# Mutating a nanobody against a phage DNA packaging protein

The target is a phage DNA packaging protein, or possibly one domain of it: MSMAVTGLITLEEAKAYLRIDGNEEDDLIARLIASSERLCLDTLRKEEPEETAAFKMAVLFSVAYLYEHREDADYHNLLLTLRSLLFGERKEAF

The starting nanobody, numbered sequentially rather than by an antibody scheme, is: QVQLVESGGGSVQAGGSLRLSCAASGNTFSVMLYGWFRQGPGKEREGVASIFTRRGATYYTDSVKGRFTISQDNAKNTIYLQMNSLKPEDTAMYFCAGFVGGRGSSRRGTAGPYWGRGTQVTVSS

Computed backbone of the complex, before any changes:
């Protein structure tokens, strides 16, 4: 399954950033990690993650945003934010 | 809608400390994440530290972890970067950024992100 390609951000790392102590939401957080990594990779137009601070921070932002705004997420704003976070380290060459 | 003004930059010898401030004004309740970024001579802009406004979770790039501390003072709408044990490679223009994620984040040009104009940090050996 494609989930193994997107394992750069661990469940433990995400929970630490969200300050979540219990295990009750592990399935939700894992799904948010997977979705967020896909969003970031699609934004970069890349198939493999990069181990950069910008990529990790962008994924964690997306996880935190979707965790807080699951029912009323503004995906337009989210995608604009991810572009800013990710392209701050890369010039648009296309 | 959100203005960010950095201060506290300057010149310091290696091993020294500086504290940067980022004063936020305007529609600040819409900001979900504040970050410090830096751009050294001839280098790409890179993330340094970030803080989530609601829960206070922090992130640091590896090269500053243990030396830099990001914090916020909600009463003053100010974000700080305490930089200790400074090295010449920390020399850069430092920028404060605000990333919008609240309900007030309209897509008609108010969605952010917002950037300050930067403050220079120069570390001499």
């Amino acid at each position: 399954m494609s989930m193994a390609v997107t394992g750069l951000i661990t469940l433990e790392e995400a929970k630490a950033y969200l300050r979540i102590d219990g295990n009750e939401e592990d399935d939700l957080i894992a799904r948010l990690i997977a979705s967020s990594e896909r969003l970031c990779l699609d934004t970069l137009r890349k198939e493999e993650p990069e181990e950069t601070a910008a990529f990790k921070m962008a994924v964690l932002f997306s996880v935190a945003y979707l965790y807080e705004h699951r029912e009323d997420a503004d995906y337009h704003n989210l995608l604009l934010t991810l572009r800013s976070l990710l392209f701050g380290e890369r010039k648009e060459a296309f | 809608q959100v203005q960010l003004v950095e201060s506290g930059g300057g010149s310091v010898q290696a091993g020294g400390s500086l504290r940067l401030s980022c004063a936020a004004s305007g529609n600040t309740f819409s900001v979900m994440l504040y970050g410090w970024f830096r751009q050294g001579p001839g280098k790409e802009r890179e993330g340094v530290a970030s803080i989530f406004t609601r829960r206070g979770a922090t992130y640091y790039t590896d090269s500053v972890k243990g030396r830099f501390t990001i914090s916020q003072d909600n009463a003053k709408n100010t974000i700080y970067l305490q930089m200790n044990s400074l090295k010449p490679e920390d020399t850069a223009m430092y920028f404060c950024a605000g990333f919008v994620g609240g309900r007030g984040s309209s897509r008609r040009g108010t969605a952010g992100p917002y950037w300050g104009r930067g403050t220079q940090v120069t570390v001499s050996s």

All structures and binding outcomes here are computational predictions, and none comes from an assay.

## CDR3 near the target's Ser84

Does mutating the binder's proline 113 to alanine compromise recognition of the target? No, predicted recognition improves. Pro113 rests against the target's Ser84, which alanine only grazes. Nearby, the binder's Gly112 gains a backbone hydrogen bond to target Thr81, and its Trp115 bonds to target Ser84 and meets Gly88, although its Val100 loses a backbone bond to target Asn77. Removing the rigid ring may let the neighbors settle closer. Ala113 is kept.

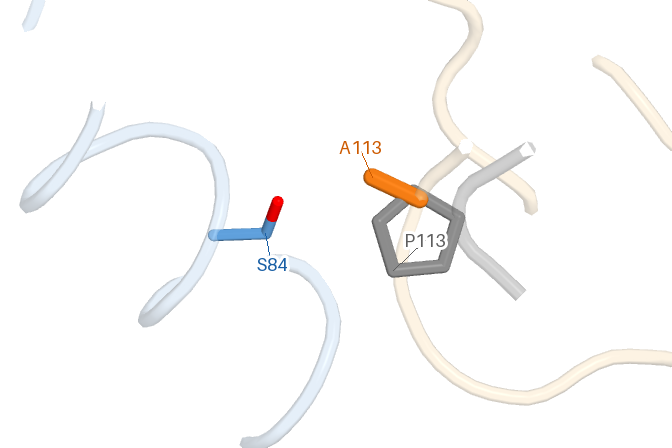
Proline 113 to alanine beside target Ser84, with the old side chain gray, the new one orange and the target blue. Here and below, any dashes link polar atoms that lie close in one sampled model; the description keeps to bonds found in a majority of the models.

## CDR2 and the middle of CDR3

Does changing serine 50 to isoleucine and arginine 107 to histidine weaken or strengthen the binder's grip? It weakens the predicted grip relative to the best design so far. Position 50 touches target Met57 either way, while position 107 loses a faint contact with target Asn77. The binder's Arg55 also loses its salt bridge to target Glu68, a plausible cost that cannot be assigned to either mutation.

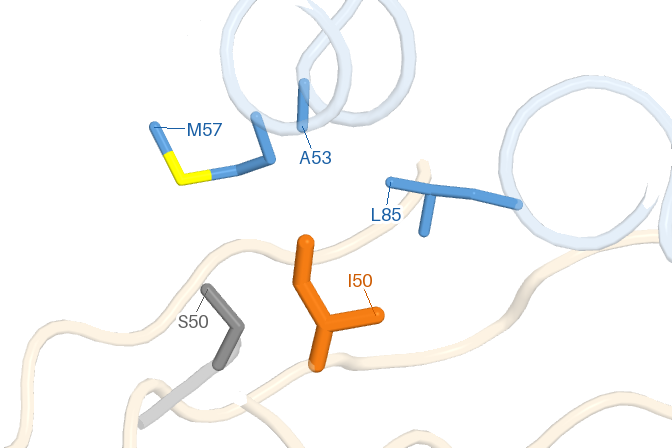
Serine 50 to isoleucine, with target Ala53, Met57 and Leu85.

How would phenylalanine 52 to asparagine, with glycine 102 to isoleucine, change the binder's interaction? It would strengthen it, according to the prediction. Phe52 lies against target Tyr17, Leu60, Phe61 and Ala64, whereas the smaller, polar asparagine keeps only Tyr17. Position 102 trades a light touch on target His69 for equally light ones on Tyr65 and Asn77. These contacts don't explain the gain. Both mutations are carried forward.

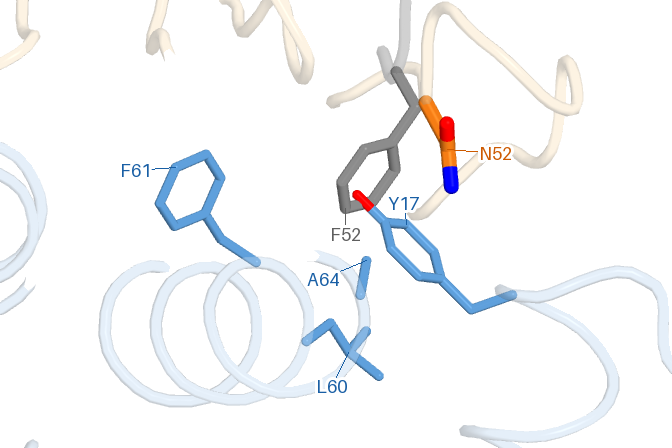
Phenylalanine 52 to asparagine, with target Tyr17, Leu60, Phe61 and Ala64.

Does changing the binder's glycine 104 to alanine compromise recognition? No, predicted recognition is about the same. Glycine skims target Asp74, while alanine sits against Asp72 and Asp74 and makes a backbone-to-backbone hydrogen bond with Asp72. The binder's Ser105 bonds to that aspartate too. The added contacts bring no clear benefit, and the mutant is set aside.

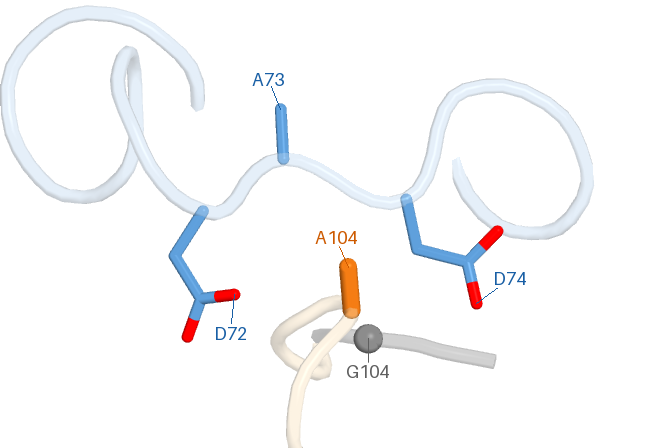
Glycine 104 to alanine, with target Asp72, Ala73 and Asp74.

## Around the target's Phe61 and Ser84

Do leucine 33 to isoleucine and glycine 101 to serine loosen or tighten the binder's grip? They loosen it greatly in the prediction. In CDR1, position 33 keeps target Phe61 and swaps Leu85 for Tyr17. Gly101 only brushes target Phe61 and Tyr65, whereas serine hydrogen-bonds to His69. The binder's Arg103 loses its packing and salt bridge with target Asp72, suggesting that CDR3 shifts, though either mutation could be responsible.

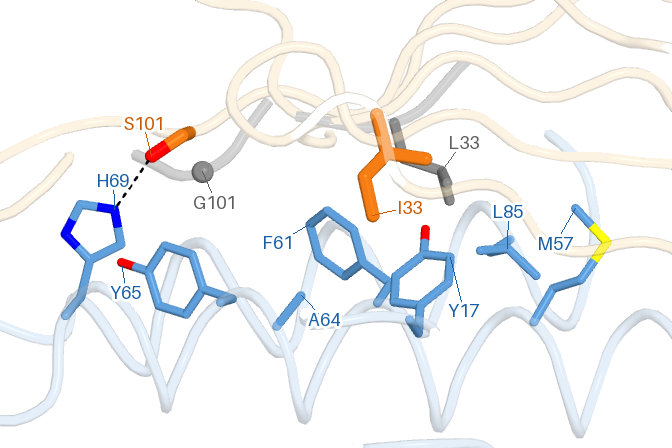
Leucine 33 to isoleucine and glycine 101 to serine, with target residues including Tyr17, Phe61, Tyr65 and His69.

How would changing the binder's alanine 113 to leucine affect the interaction? The predicted interaction would be far weaker. Alanine lightly touches target Ser84, and with leucine the binder has no reliable modelled placement. There may be too little room for a large side chain.

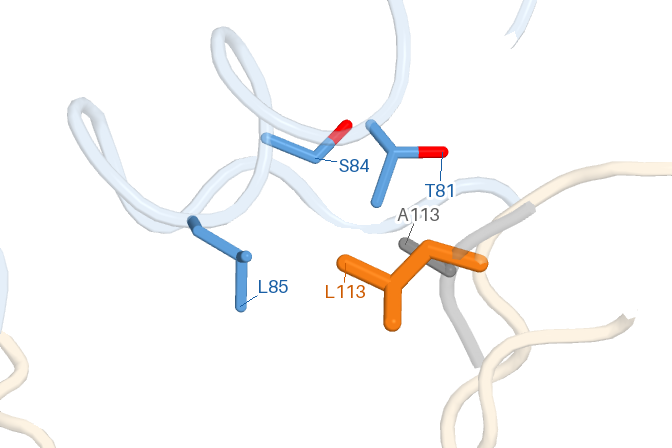
Alanine 113 to leucine, with target Thr81, Ser84 and Leu85.

Does alanine 113 to valine compromise the binder's recognition of the target? Yes, predicted recognition suffers severely. Again, alanine's light contact with target Ser84 gives way to an uncertain placement. Alanine outperforms proline, leucine and valine, so this position probably suits a small, unbranched residue.

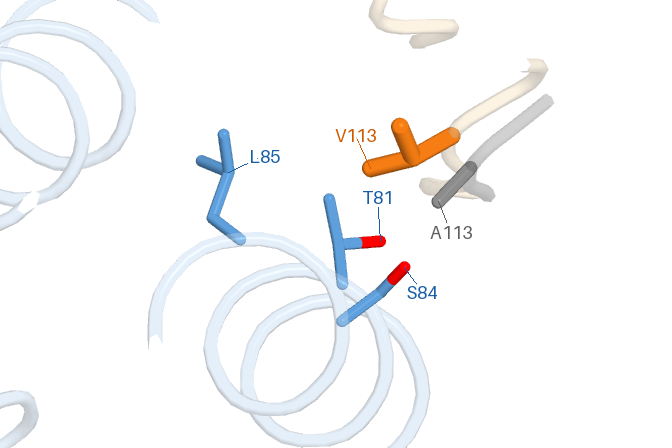
Alanine 113 to valine, with target Thr81, Ser84 and Leu85.

## Around the target's Tyr17

Do tyrosine 59 to tryptophan and glycine 101 to glutamine weaken or strengthen the binder's hold? They weaken the computed hold sharply. Tyr59 lies across target Ala53, Lys56, Met57 and Leu60, and Gly101 sits near target Phe61 and Tyr65. The mutant cannot be placed with confidence. Both replacements add bulk, so either could crowd the interface.

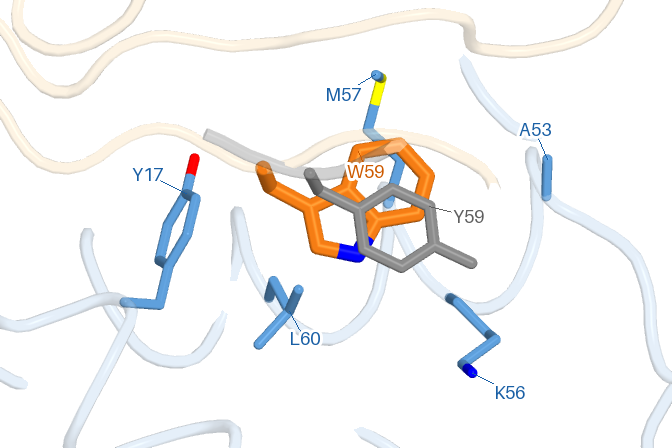
Tyrosine 59 to tryptophan, with target Tyr17, Ala53, Lys56, Met57 and Leu60.

How would alanine 57 to glycine change the binder's interaction? It is predicted to strengthen it. Alanine leans on target Tyr17, while glycine only skims Ala16, Tyr17 and Arg19. The binder's Asn52 now hydrogen-bonds to the Tyr17 backbone, and its Thr110 and Ala111 engage target Asn77, though its Arg55 loses a backbone bond to target Arg19. Dropping the methyl group may let CDR2 fit more closely. Gly57 joins the best design so far.

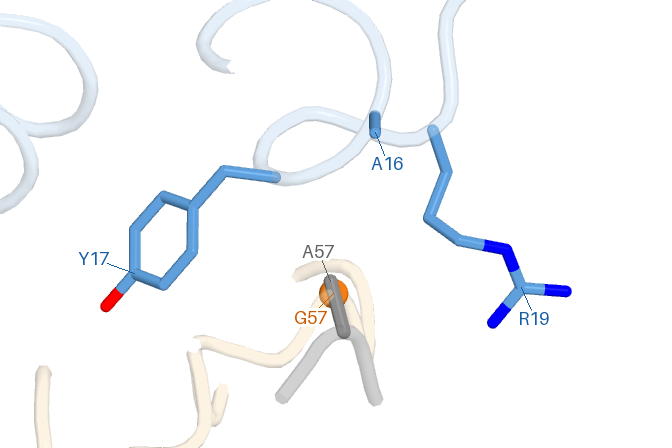
Alanine 57 to glycine, with target Ala16, Tyr17 and Arg19.

Does changing the binder's leucine 33 to valine and glycine 104 to alanine compromise recognition? No, modelled recognition improves. Valine keeps target Phe61 and adds Tyr17, while Ala104 again bonds to target Asp72 and lies against it and Asp74. The binder's Ser50 gains a hydrogen bond to Tyr17, and its Phe37 and Arg55 reach target Leu85 and Tyr67 respectively, although its Arg103 and Thr110 give up contacts. Ala104 alone makes little difference earlier, which hints at valine, but that comparison uses a different background. Both mutations are kept.

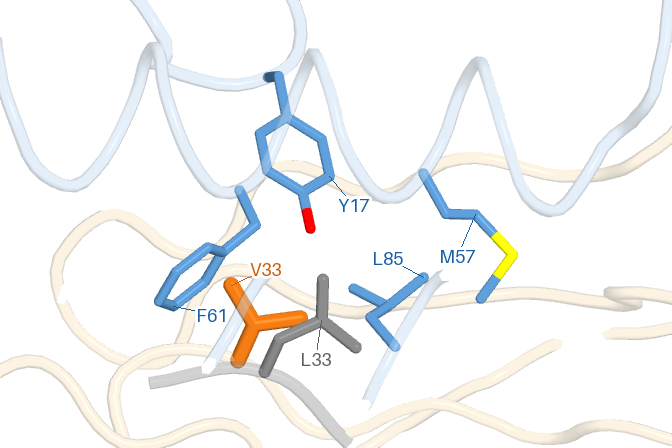
Leucine 33 to valine, with target Tyr17, Met57, Phe61 and Leu85.

Do serine 50 to aspartate and phenylalanine 99 to isoleucine weaken or strengthen the binder's grip? The predicted grip is much weaker. Aspartate keeps the hydrogen bond to target Tyr17 but presses a charge against that ring and Met57. Isoleucine retains target Phe61 and Leu85 while losing Thr81, and the binder's Val33 leaves Tyr17. Burying a charge and removing an aromatic ring could each be costly.

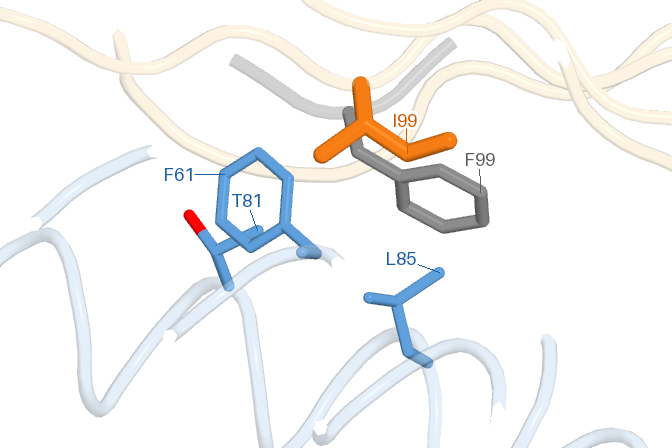
Phenylalanine 99 to isoleucine, with target Phe61, Thr81 and Leu85.

How would arginine 55 to methionine, with isoleucine 102 to leucine, change the binder's interaction? It would be far weaker in the prediction. Methionine still touches target Leu18 and Tyr67, but cannot make arginine's salt bridge to Glu68 or its hydrogen bond to the Leu18 backbone. Leu102 keeps a backbone bond to target Tyr65 and adds contact with Asn77. The lost polar links are a likely cause, even though the binder's Arg54 takes over the salt bridge, but neither mutation is tested alone.

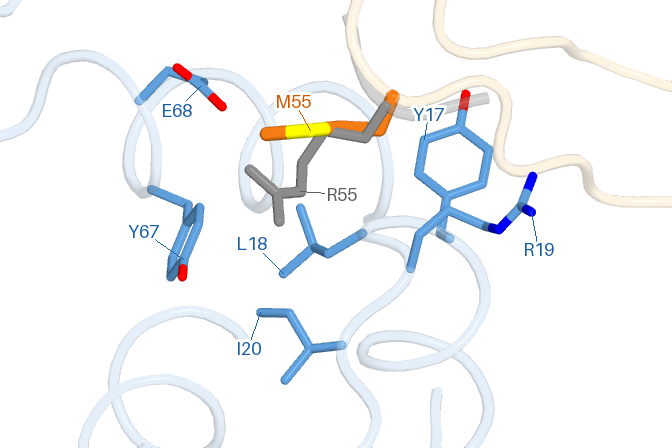
Arginine 55 to methionine, with target residues including Leu18, Arg19, Tyr67 and Glu68.

Does changing the binder's valine 33 to leucine and tyrosine 59 to leucine compromise recognition? Yes, predicted recognition declines. Position 33 keeps target Phe61, and position 59 keeps target Lys56, Met57 and Leu60 but loses Ala53. Both let go of target Tyr17, as does the binder's Ser50, which suggests that surrounding this ring matters.

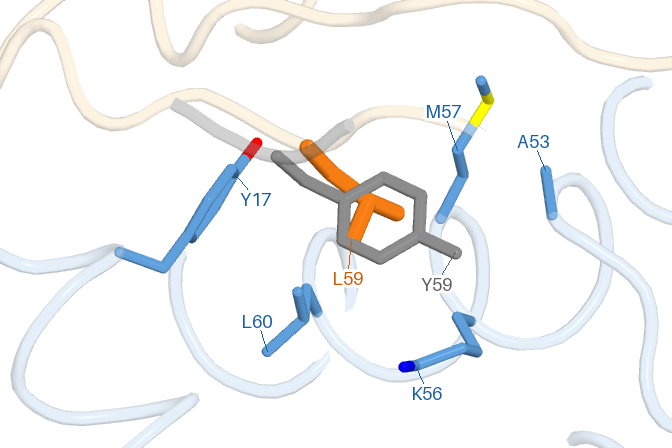
Tyrosine 59 to leucine, with target Tyr17, Ala53, Lys56, Met57 and Leu60.

Does serine 50 to arginine loosen or tighten the binder's hold? It loosens the predicted hold drastically. Serine hydrogen-bonds to target Tyr17, whereas the arginine mutant yields no dependable arrangement. A long, charged side chain probably cannot fit here.

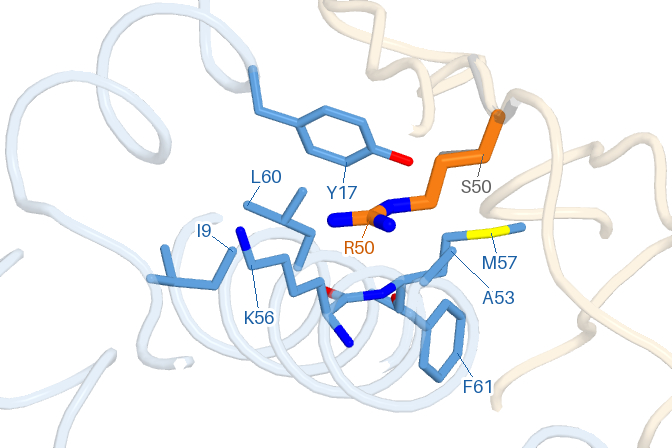
Serine 50 to arginine, laid onto the earlier design's pose, with target residues including Tyr17, Met57, Leu60 and Phe61.

## Across the CDR2 and CDR3 contacts

How would changing the binder's glycine 101 to leucine affect the interaction? It would weaken the modelled interaction. Where glycine grazes target Phe61 and Tyr65, leucine rests on Tyr65, Asn77 and Leu78. However, the binder's Ser105 loses its hydrogen bonds to target Asp72, and its Met32 leaves target Glu68. The added bulk seems to disturb contacts worth more than those it makes.

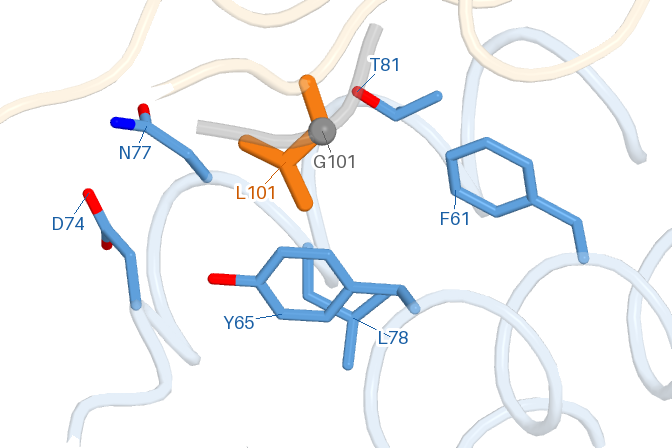
Glycine 101 to leucine, with target residues including Phe61, Tyr65, Asn77 and Leu78.

Do isoleucine 51 to threonine and tyrosine 59 to phenylalanine weaken or strengthen the binder's grip? Neither, as the predicted grip is essentially unchanged. Position 51 hardly meets target Tyr17 in either form, and phenylalanine covers the same patch as tyrosine. The ring at 59 appears to matter more than its hydroxyl. The pair is not kept.

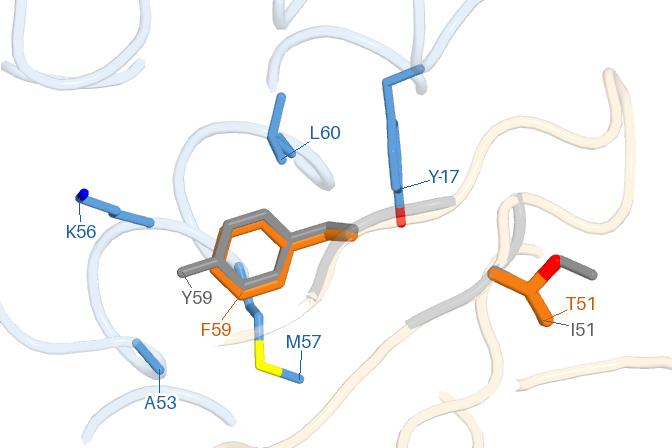
Tyrosine 59 to phenylalanine and isoleucine 51 to threonine, with target Tyr17, Ala53, Lys56, Met57 and Leu60.

Does changing the binder's arginine 103 to alanine compromise recognition? No, predicted recognition is largely unaffected. Alanine loses the salt bridge to target Asp72 but touches both that residue and His69. This bridge appears dispensable, perhaps because water competes for its charges. The best design so far retains arginine.

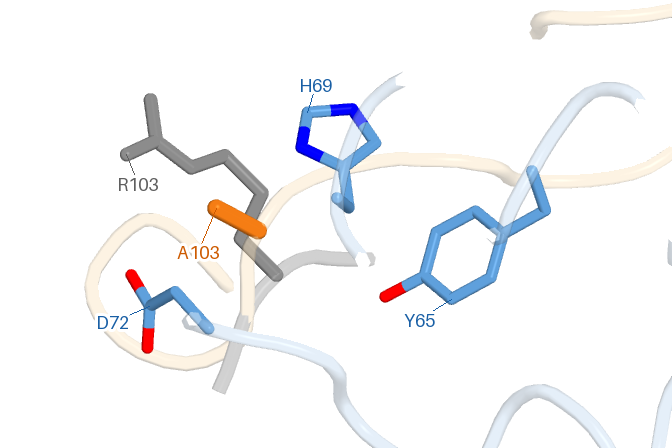
Arginine 103 to alanine, with target Tyr65, His69 and Asp72.

How would asparagine 52 to glycine, with glycine 101 to alanine, change the binder's interaction? It is expected to weaken it greatly. Gly52 gives up asparagine's packing on target Tyr17 and the hydrogen bond to its backbone, and the binder's Val33 and Ser50 lose Tyr17 too. Ala101 presses on target Phe61 and Tyr65, which glycine only brushes. Lost support at 52, crowding at 101 or both could be responsible.

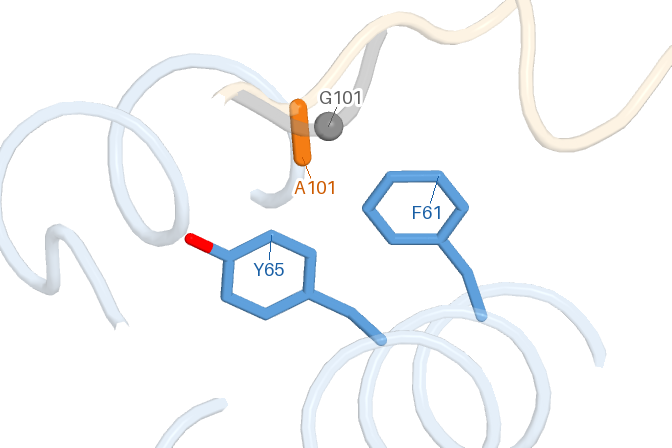
Glycine 101 to alanine, with target Phe61 and Tyr65.

Does serine 50 to asparagine weaken or strengthen the binder's grip? It weakens the computed grip severely. Asparagine keeps the hydrogen bond to target Tyr17 and adds packing there, but the binder's Val33 loses contact with that tyrosine and its Asn52 loses the bond to the tyrosine's backbone. Like isoleucine, aspartate and arginine, asparagine is larger than serine, so size may be the shared problem.

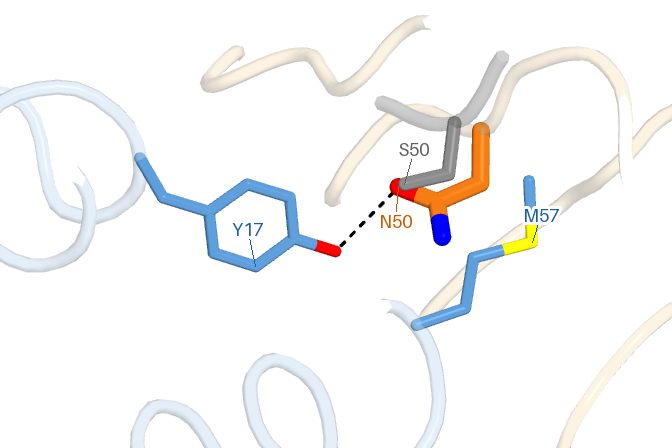
Serine 50 to asparagine, with target Tyr17 and Met57.

## The whole interface

The best design overall carries leucine 33 to valine, phenylalanine 52 to asparagine, alanine 57 to glycine, glycine 102 to isoleucine, glycine 104 to alanine and proline 113 to alanine. Its predicted binding is far better than the starting nanobody's, and its interface is modelled with confidence.

Its sequence is: QVQLVESGGGSVQAGGSLRLSCAASGNTFSVMVYGWFRQGPGKEREGVASINTRRGGTYYTDSVKGRFTISQDNAKNTIYLQMNSLKPEDTAMYFCAGFVGIRASSRRGTAGAYWGRGTQVTVSS

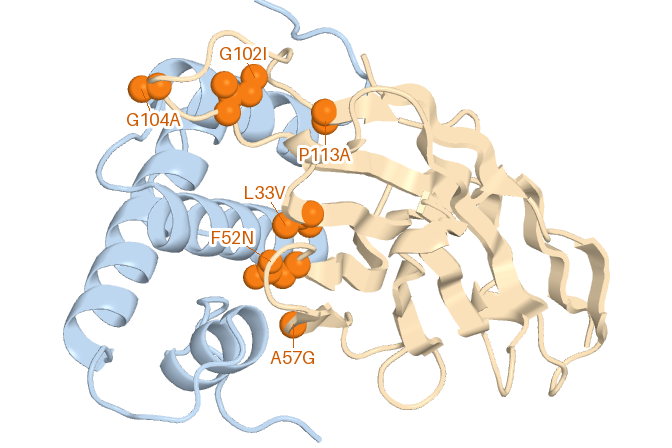
The final complex, with the target pale blue, the binder pale orange and the side chains that differ from the start as orange spheres.

The predictions favor a binder that surrounds the target's Tyr17 with compact residues: serine at 50, glycine at 57 and, on evidence from paired mutations, valine at 33 and asparagine at 52. Paired mutants also point to tyrosine or phenylalanine at 59 over target Met57 and Leu60, arginine at 55 beside target Leu18 and Glu68, and, more tentatively, phenylalanine at 99 against target Phe61, Thr81 and Leu85.

In CDR3, whose backbone bonds to target Tyr65, Asp72 and Thr81, the predictions favor glycine at 101 and alanine at 113, while the charge at 103 appears optional. They argue most consistently against extra bulk at binder positions 50, 101 and 113, even where the larger side chain makes new contacts of its own.